# Nanobody substitutions against a bacterial phosphoribosyl-ATP pyrophosphatase

The target is bacterial phosphoribosyl-ATP pyrophosphatase, an enzyme of histidine biosynthesis. All structures and binding effects described here come from computation, not from experiment.

Target sequence: MKMTVYEEIFEVIKQRKADFENGTSQENSYTCYLFEKGVDKICKKIGEEATETVIAAKNNDNDELKNEINDLLYHIMVLCANQGLDWSEVEKVLEERNEKIGNLKKFHTVDKNT

Starting nanobody: EVQLVESGGGLVQAGDSLRLSCTASGRSIGPSNVAWFRQAPGKEREFVSVIKRVLGSTDYADSVRGRFSISADSAKNTVYLQMNSLKPEDTAVYYCAVNRSLLLEEPENPGVYQHWGQGTQVTVSS

Predicted structure:
Amino acid sequence: MKMTVYEEIFEVIKQRKADFENGTSQENSYTCYLFEKGVDKICKKIGEEATETVIAAKNNDNDELKNEINDLLYHIMVLCANQGLDWSEVEKVLEERNEKIGNLKKFHTVDKNT
Amino acid sequence: EVQLVESGGGLVQAGDSLRLSCTASGRSIGPSNVAWFRQAPGKEREFVSVIKRVLGSTDYADSVRGRFSISADSAKNTVYLQMNSLKPEDTAVYYCAVNRSLLLEEPENPGVYQHWGQGTQVTVSS
């Protein structure tokens, strides 16, 4: 079974959350550190990475931009796990929107503004 | 841009210990992977140790396994290399390096690291 890289990362995050909750935090894990600090720290990191993403985009630096996007997504996934929200639930929202858009295009005679 | 500053190097005698620090500034290294490499005179840069920050896992070159220990302090944005039972063959310039991938493969390959410190000299006399 092949998972996407995002699914693999989220599974690691969930394992580190379980480690934190069981009192067996990996001492050197930044992920465990984030769960120890809690939602305020995680949200602060999300804001910081979003700002770095904007800066990289405005500098036209695509190498830095892809790194900042991945750092941002990682911290968003940590937030999801912290709140008990599985990553698949987030993906499901987009899957449902795509099904609705696809069905609308299938039955449209002329494409309209979307 | 992240800037890496190594410290803690110096001249010691065989059997002594040293602790190197790698502190990042300008930007948090957060989930980034951090490795130590070293380069002795006349030799190629070689892998010493890595800490994979998302996982919390560590790995070491065989030549230092059991003597060196890598760790991190996330609050201080710092990675440490504790070097025990130092030998003259450990004499080198030690560099810290950062890889921004969340799941790092081939940590011993210096080509996968995007940011490098200036290095700190460790000299071990016999």

Residues are numbered sequentially along each chain, without an antibody numbering scheme.

The starting design sits on a largely helical surface and an adjoining loop. In CDR1, R27 forms salt bridges with target E49, E68 and D71, while P31 rests against target Y30, Y74 and H75. CDR2 follows the loop: I51 lies against target N28, R53 hydrogen bonds to the backbone of target N28 and Y30, and the V54 backbone bonds to target S29 and T31. Beside them, binder L55 touches target V12.

In CDR3, R100 pairs with target E64, E68 and D71, and L102 and L103 cover target I9. From the framework, A72 and S74 reach target N28 and Y33, respectively.

This design is the first template. Each trial is compared with the template, which is replaced whenever a variant does better.

## Trial 1

With G to M at position 30 and G to R at position 56, the modelled interaction gets much weaker. Binder G30 originally grazes target Y30, and G56 skims target N28 and S29. The variant cannot be placed reliably, so its contacts are unknown. Either long side chain might crowd the interface, and neither is kept.

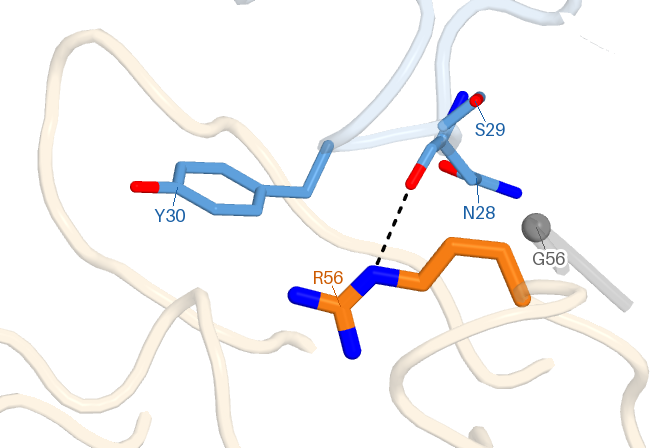
G to R at position 56 near target N28, S29 and Y30, with the old side chain gray, the new one orange and target residues blue. Each close-up shows one of several predicted models, with close polar atoms joined by dashes; the text goes by what most predictions agree on, which may be fewer bonds.

## Trial 2

Substituting N to S at position 99 leaves the modelled interaction about the same. Neither residue makes lasting contact with the target from this CDR3 position, which probably explains the tolerance. The template stays.

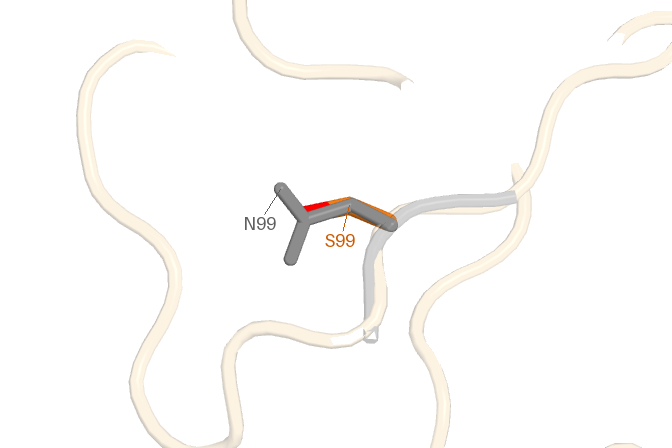
N to S at position 99, with no target residue close enough to draw.

## Trial 3

G to N at position 56 and R to N at position 100 together make the modelled interaction far weaker. Binder N56 gains a hydrogen bond to target Q26. N100 still touches target N67, but this shorter, neutral residue loses the salt bridges to target E64, E68 and D71. CDR2 also loses its backbone bonds to target S29, Y30 and T31. Both losses could matter, and neither substitution can be blamed alone.

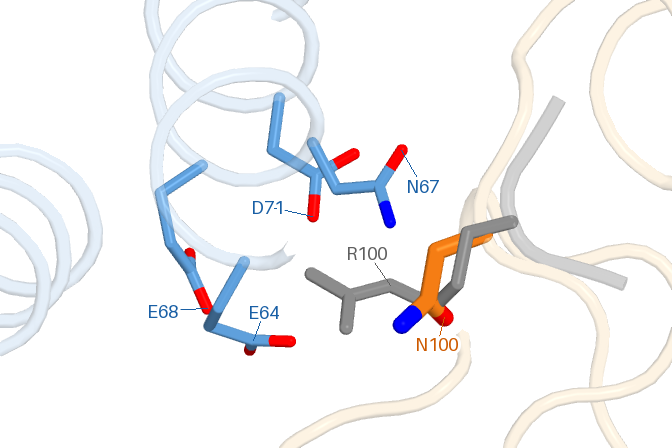
R to N at position 100, with target E64, N67, E68 and D71.

## Trial 4

The modelled interaction is essentially unchanged by V to I at position 54. Isoleucine, also branched and hydrophobic, preserves the backbone bonds to target S29 and T31 and the packing against target Y74. Binder L103 picks up target E8, with no evident benefit. The template keeps valine.

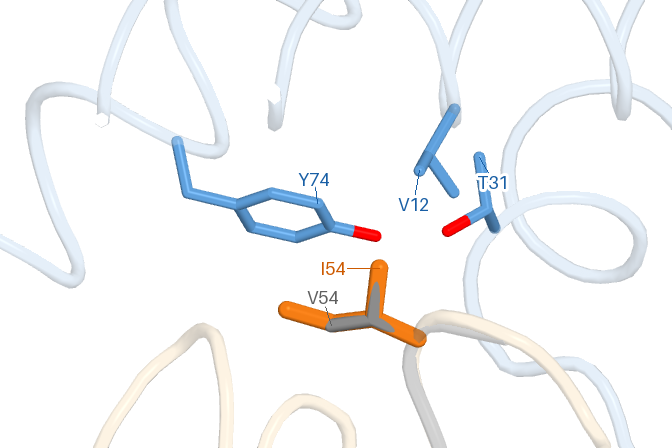
V to I at position 54, with target V12, T31 and Y74.

## Trial 5

After G to Y at position 30, the modelled interaction becomes much weaker. The glycine only brushes target Y30, whereas the new binder tyrosine leans on target K45. That contact does not explain the decline. The site may lack room for a ring, or CDR1 may need a backbone shape that glycine adopts more easily.

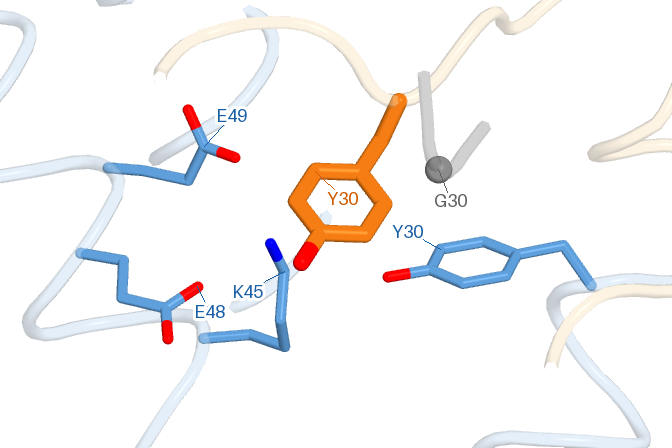
G to Y at position 30, with target Y30, K45, E48 and E49.

## Trial 6

N to D at position 109 makes no appreciable difference to the modelled interaction. This CDR3 residue has no persistent target contact before or after, so the added negative charge appears to go unnoticed. It is not carried forward.

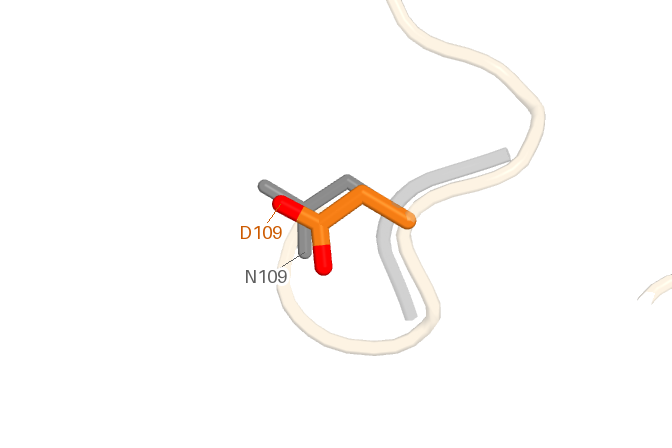
N to D at position 109, with no target residue within drawing range.

## Trial 7

Combining G to I at position 30 with P to V at position 31 weakens the modelled interaction sharply. Binder I30 settles against target Y30, but V31 holds none of proline's contacts with target Y30, Y74 and H75. Replacing a flexible glycine and a rigid proline together may reshape CDR1, though their separate effects cannot be read here.

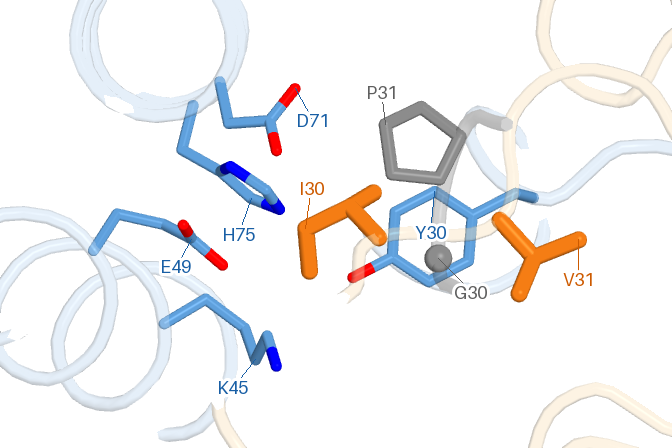
P to V at position 31 and G to I at position 30, with the old binder laid onto the new pose near target Y30, K45, E49, D71 and H75.

## Trial 8

The modelled interaction gets far weaker with P to S at position 31 and L to F at position 55. Binder S31 still touches target Y30 and hydrogen bonds to target D71, but leaves target Y74 and H75. Binder R53 also stops packing against target Y30. F55 extends from target V12 to I13 and R16, bonding to R16 through its backbone. Losing proline's fit among the aromatic rings is a plausible cost, but the phenylalanine could also contribute.

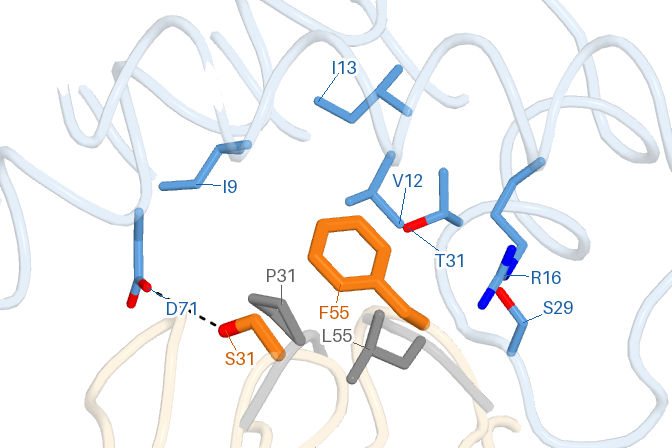
L to F at position 55 and P to S at position 31, with target residues including V12, I13, R16 and D71.

## Trial 9

R to M at position 27, paired with L to W at position 102, gives a weaker modelled interaction. Uncharged M27 loses the salt bridges to target E49, E68 and D71 and finds no stable replacement. W102 retains target I9 and Y74 and adds Y6 and N70. Meanwhile, backbone bonds from binder V54 to target S29 and binder A72 to target N28 disappear. The broader packing may not offset these polar losses, or the bulky ring may itself shift the binder.

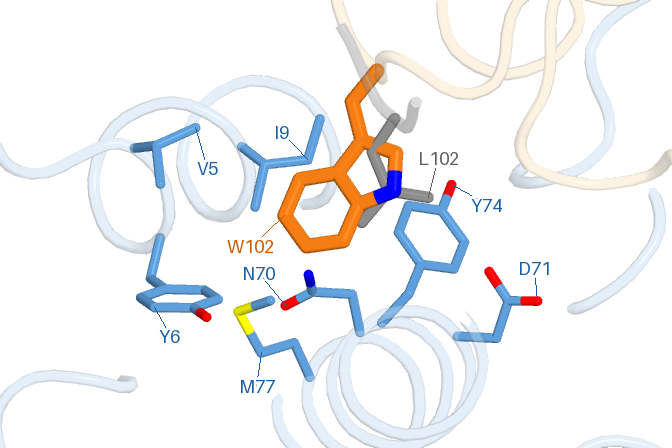
L to W at position 102, with target residues including Y6, I9, N70 and Y74.

## Trial 10

With V to I at position 54 and L to Y at position 55, the modelled interaction gets stronger. I54 makes the same contacts as valine. Y55 stays against target V12 and adds a bond from its backbone to target R16. In CDR3, L102 trades target Y74 for Y6 and N70, and L103 reaches target V5.

Since isoleucine alone was neutral in trial 4, the gain probably comes from tyrosine or from the pairing. Both substitutions enter the template.

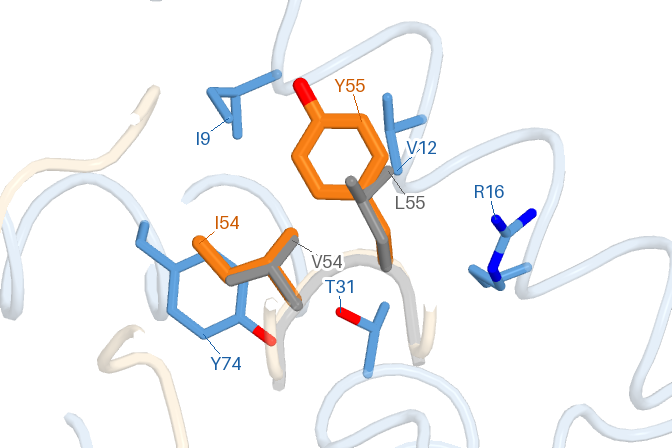
V to I at position 54 and L to Y at position 55, with target I9, V12, R16, T31 and Y74.

## Trial 11

I to V at position 54 and Y to V at position 55 leave the modelled interaction roughly level. V54 retains the backbone bonds, but V55 loses the bond to target R16 and only skims its surroundings. Binder L102 returns to target Y74 from Y6 and N70, and L103 leaves target V5. The contacts do not explain why this costs so little, and it casts doubt on crediting them for the previous gain. The template keeps I54 and Y55.

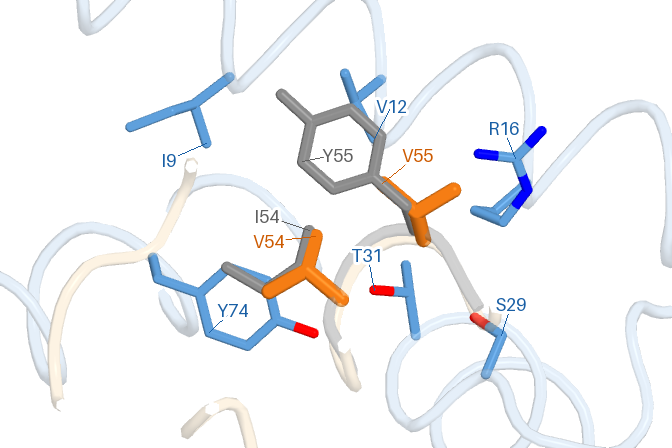
I to V at position 54 and Y to V at position 55, with target residues including V12, R16, T31 and Y74.

## Trial 12

Y to S at position 55 strengthens the modelled interaction. Serine gives up the packing against target V12 while preserving the backbone bond to target R16. A large side chain is evidently unnecessary here, and a small polar one may sit more comfortably beside the charged arginine. S55 joins I54 in the template.

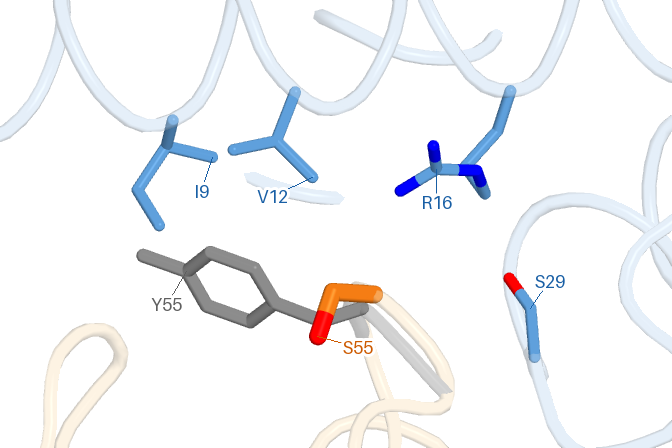
Y to S at position 55, with target I9, V12, R16 and S29.

## Trial 13

The modelled interaction weakens on substituting P to Y at position 31. The binder tyrosine keeps target Y30 and Y74 and hydrogen bonds to target D71, but loses target H75. Proline's compact ring and constraint on the backbone seem to be worth more than the new bond, so it stays.

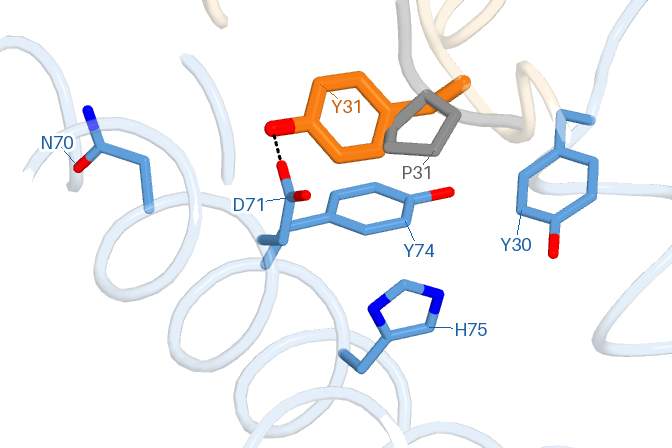
P to Y at position 31, with target Y30, N70, D71, Y74 and H75.

## Trial 14

When P to Y at position 31 is joined by R to D at position 53, the modelled interaction gets much weaker. No dependable binding arrangement emerges. The decline exceeds that from tyrosine alone, implicating the aspartate in this background. In the template, R53 bonds to the backbone of target N28 and Y30 and lies against Y30. A short acidic side chain probably cannot fill that role, especially near an acidic surface.

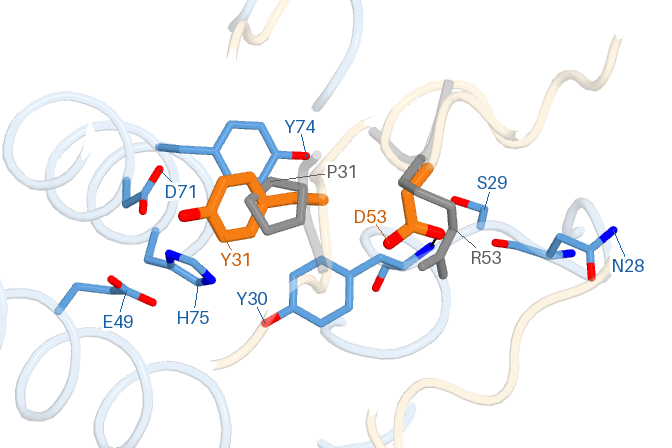
P to Y at position 31 and R to D at position 53, with target residues including N28, Y30, D71 and Y74.

## Trial 15

S to V at position 55 makes the modelled interaction weaker. Valine packs against target V12 and binder L102 regains target Y74, but the backbone bond to target R16 is lost. Serine's advantage may lie in combining that bond with little bulk, since tyrosine also forms it yet does less well. The template keeps S55.

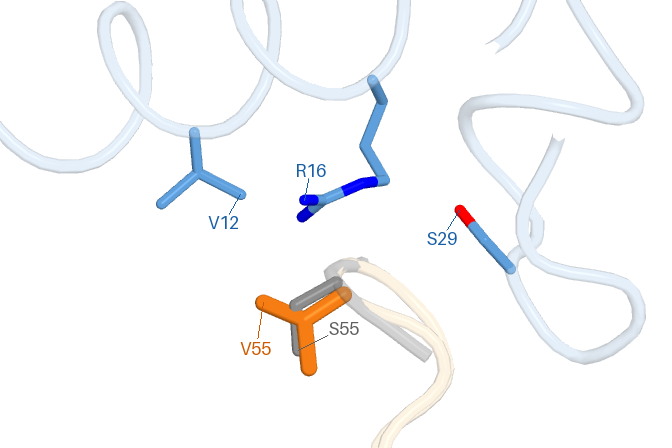
S to V at position 55, with target V12, R16 and S29.

## Trial 16

I to Y at position 54 and L to D at position 103 produce a far weaker modelled interaction. Y54 still touches target Y74 but loses the backbone bonds to target S29 and T31. D103 gives up leucine's contacts with target V5, E8 and I9, plausibly because a carboxylate suits neither hydrophobic neighbours nor a glutamate. Binder P31 also loses target Y74, and S55 its bond to target R16. Either substitution could drive the decline.

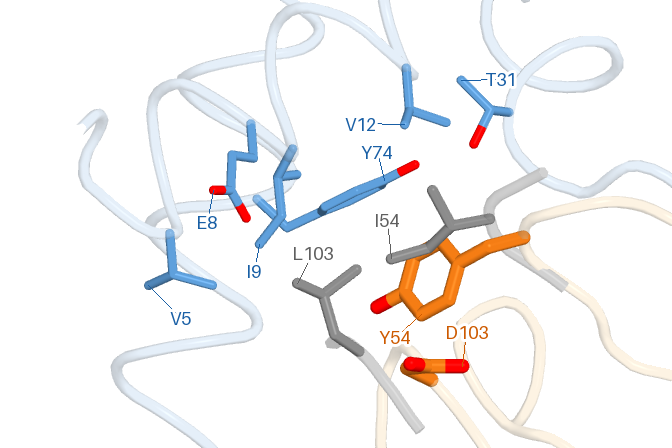
I to Y at position 54 and L to D at position 103, with target residues including V5, E8, I9, T31 and Y74.

## The resulting design

The best design is the template from trial 12, carrying V to I at position 54 and L to S at position 55. Its modelled interaction is far stronger than that of the starting design, and its interface is predicted with confidence.

Final nanobody: EVQLVESGGGLVQAGDSLRLSCTASGRSIGPSNVAWFRQAPGKEREFVSVIKRISGSTDYADSVRGRFSISADSAKNTVYLQMNSLKPEDTAVYYCAVNRSLLLEEPENPGVYQHWGQGTQVTVSS

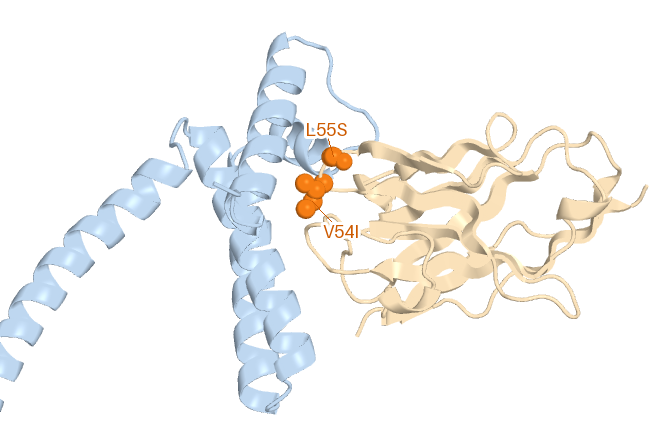
The final complex, with the target pale blue, the binder pale orange and side chains that differ from the start as orange spheres.

## What the target wants from a binder

The predictions favor positive charge facing the acidic helical surface. In the final model, binder R27 pairs with target E52, E64 and E68, and R100 with target E64, E68 and D71. Variants lacking either arginine fare worse, though each carries a second substitution.

They also favor compact nonpolar contacts: binder P31 against target Y30, Y74 and H75, and leucines at positions 102 and 103 over the patch formed by target V5, Y6 and I9.

Along the target loop from N28 to T31, the preferred CDR2 has arginine at position 53 and valine or isoleucine at 54, with their backbone bonds intact. At position 55, small, polar serine is the best residue tried, with its backbone bonded to target R16. Binder positions 99 and 109 tolerate the modest substitutions tested.

The predictions argue against bulk at binder position 30 and against replacing P31. On evidence from paired substitutions only, they also discourage replacing G56, placing acidic residues at 53 or 103, and putting a large ring at 54. Extra packing alone is a poor guide to a stronger modelled interaction.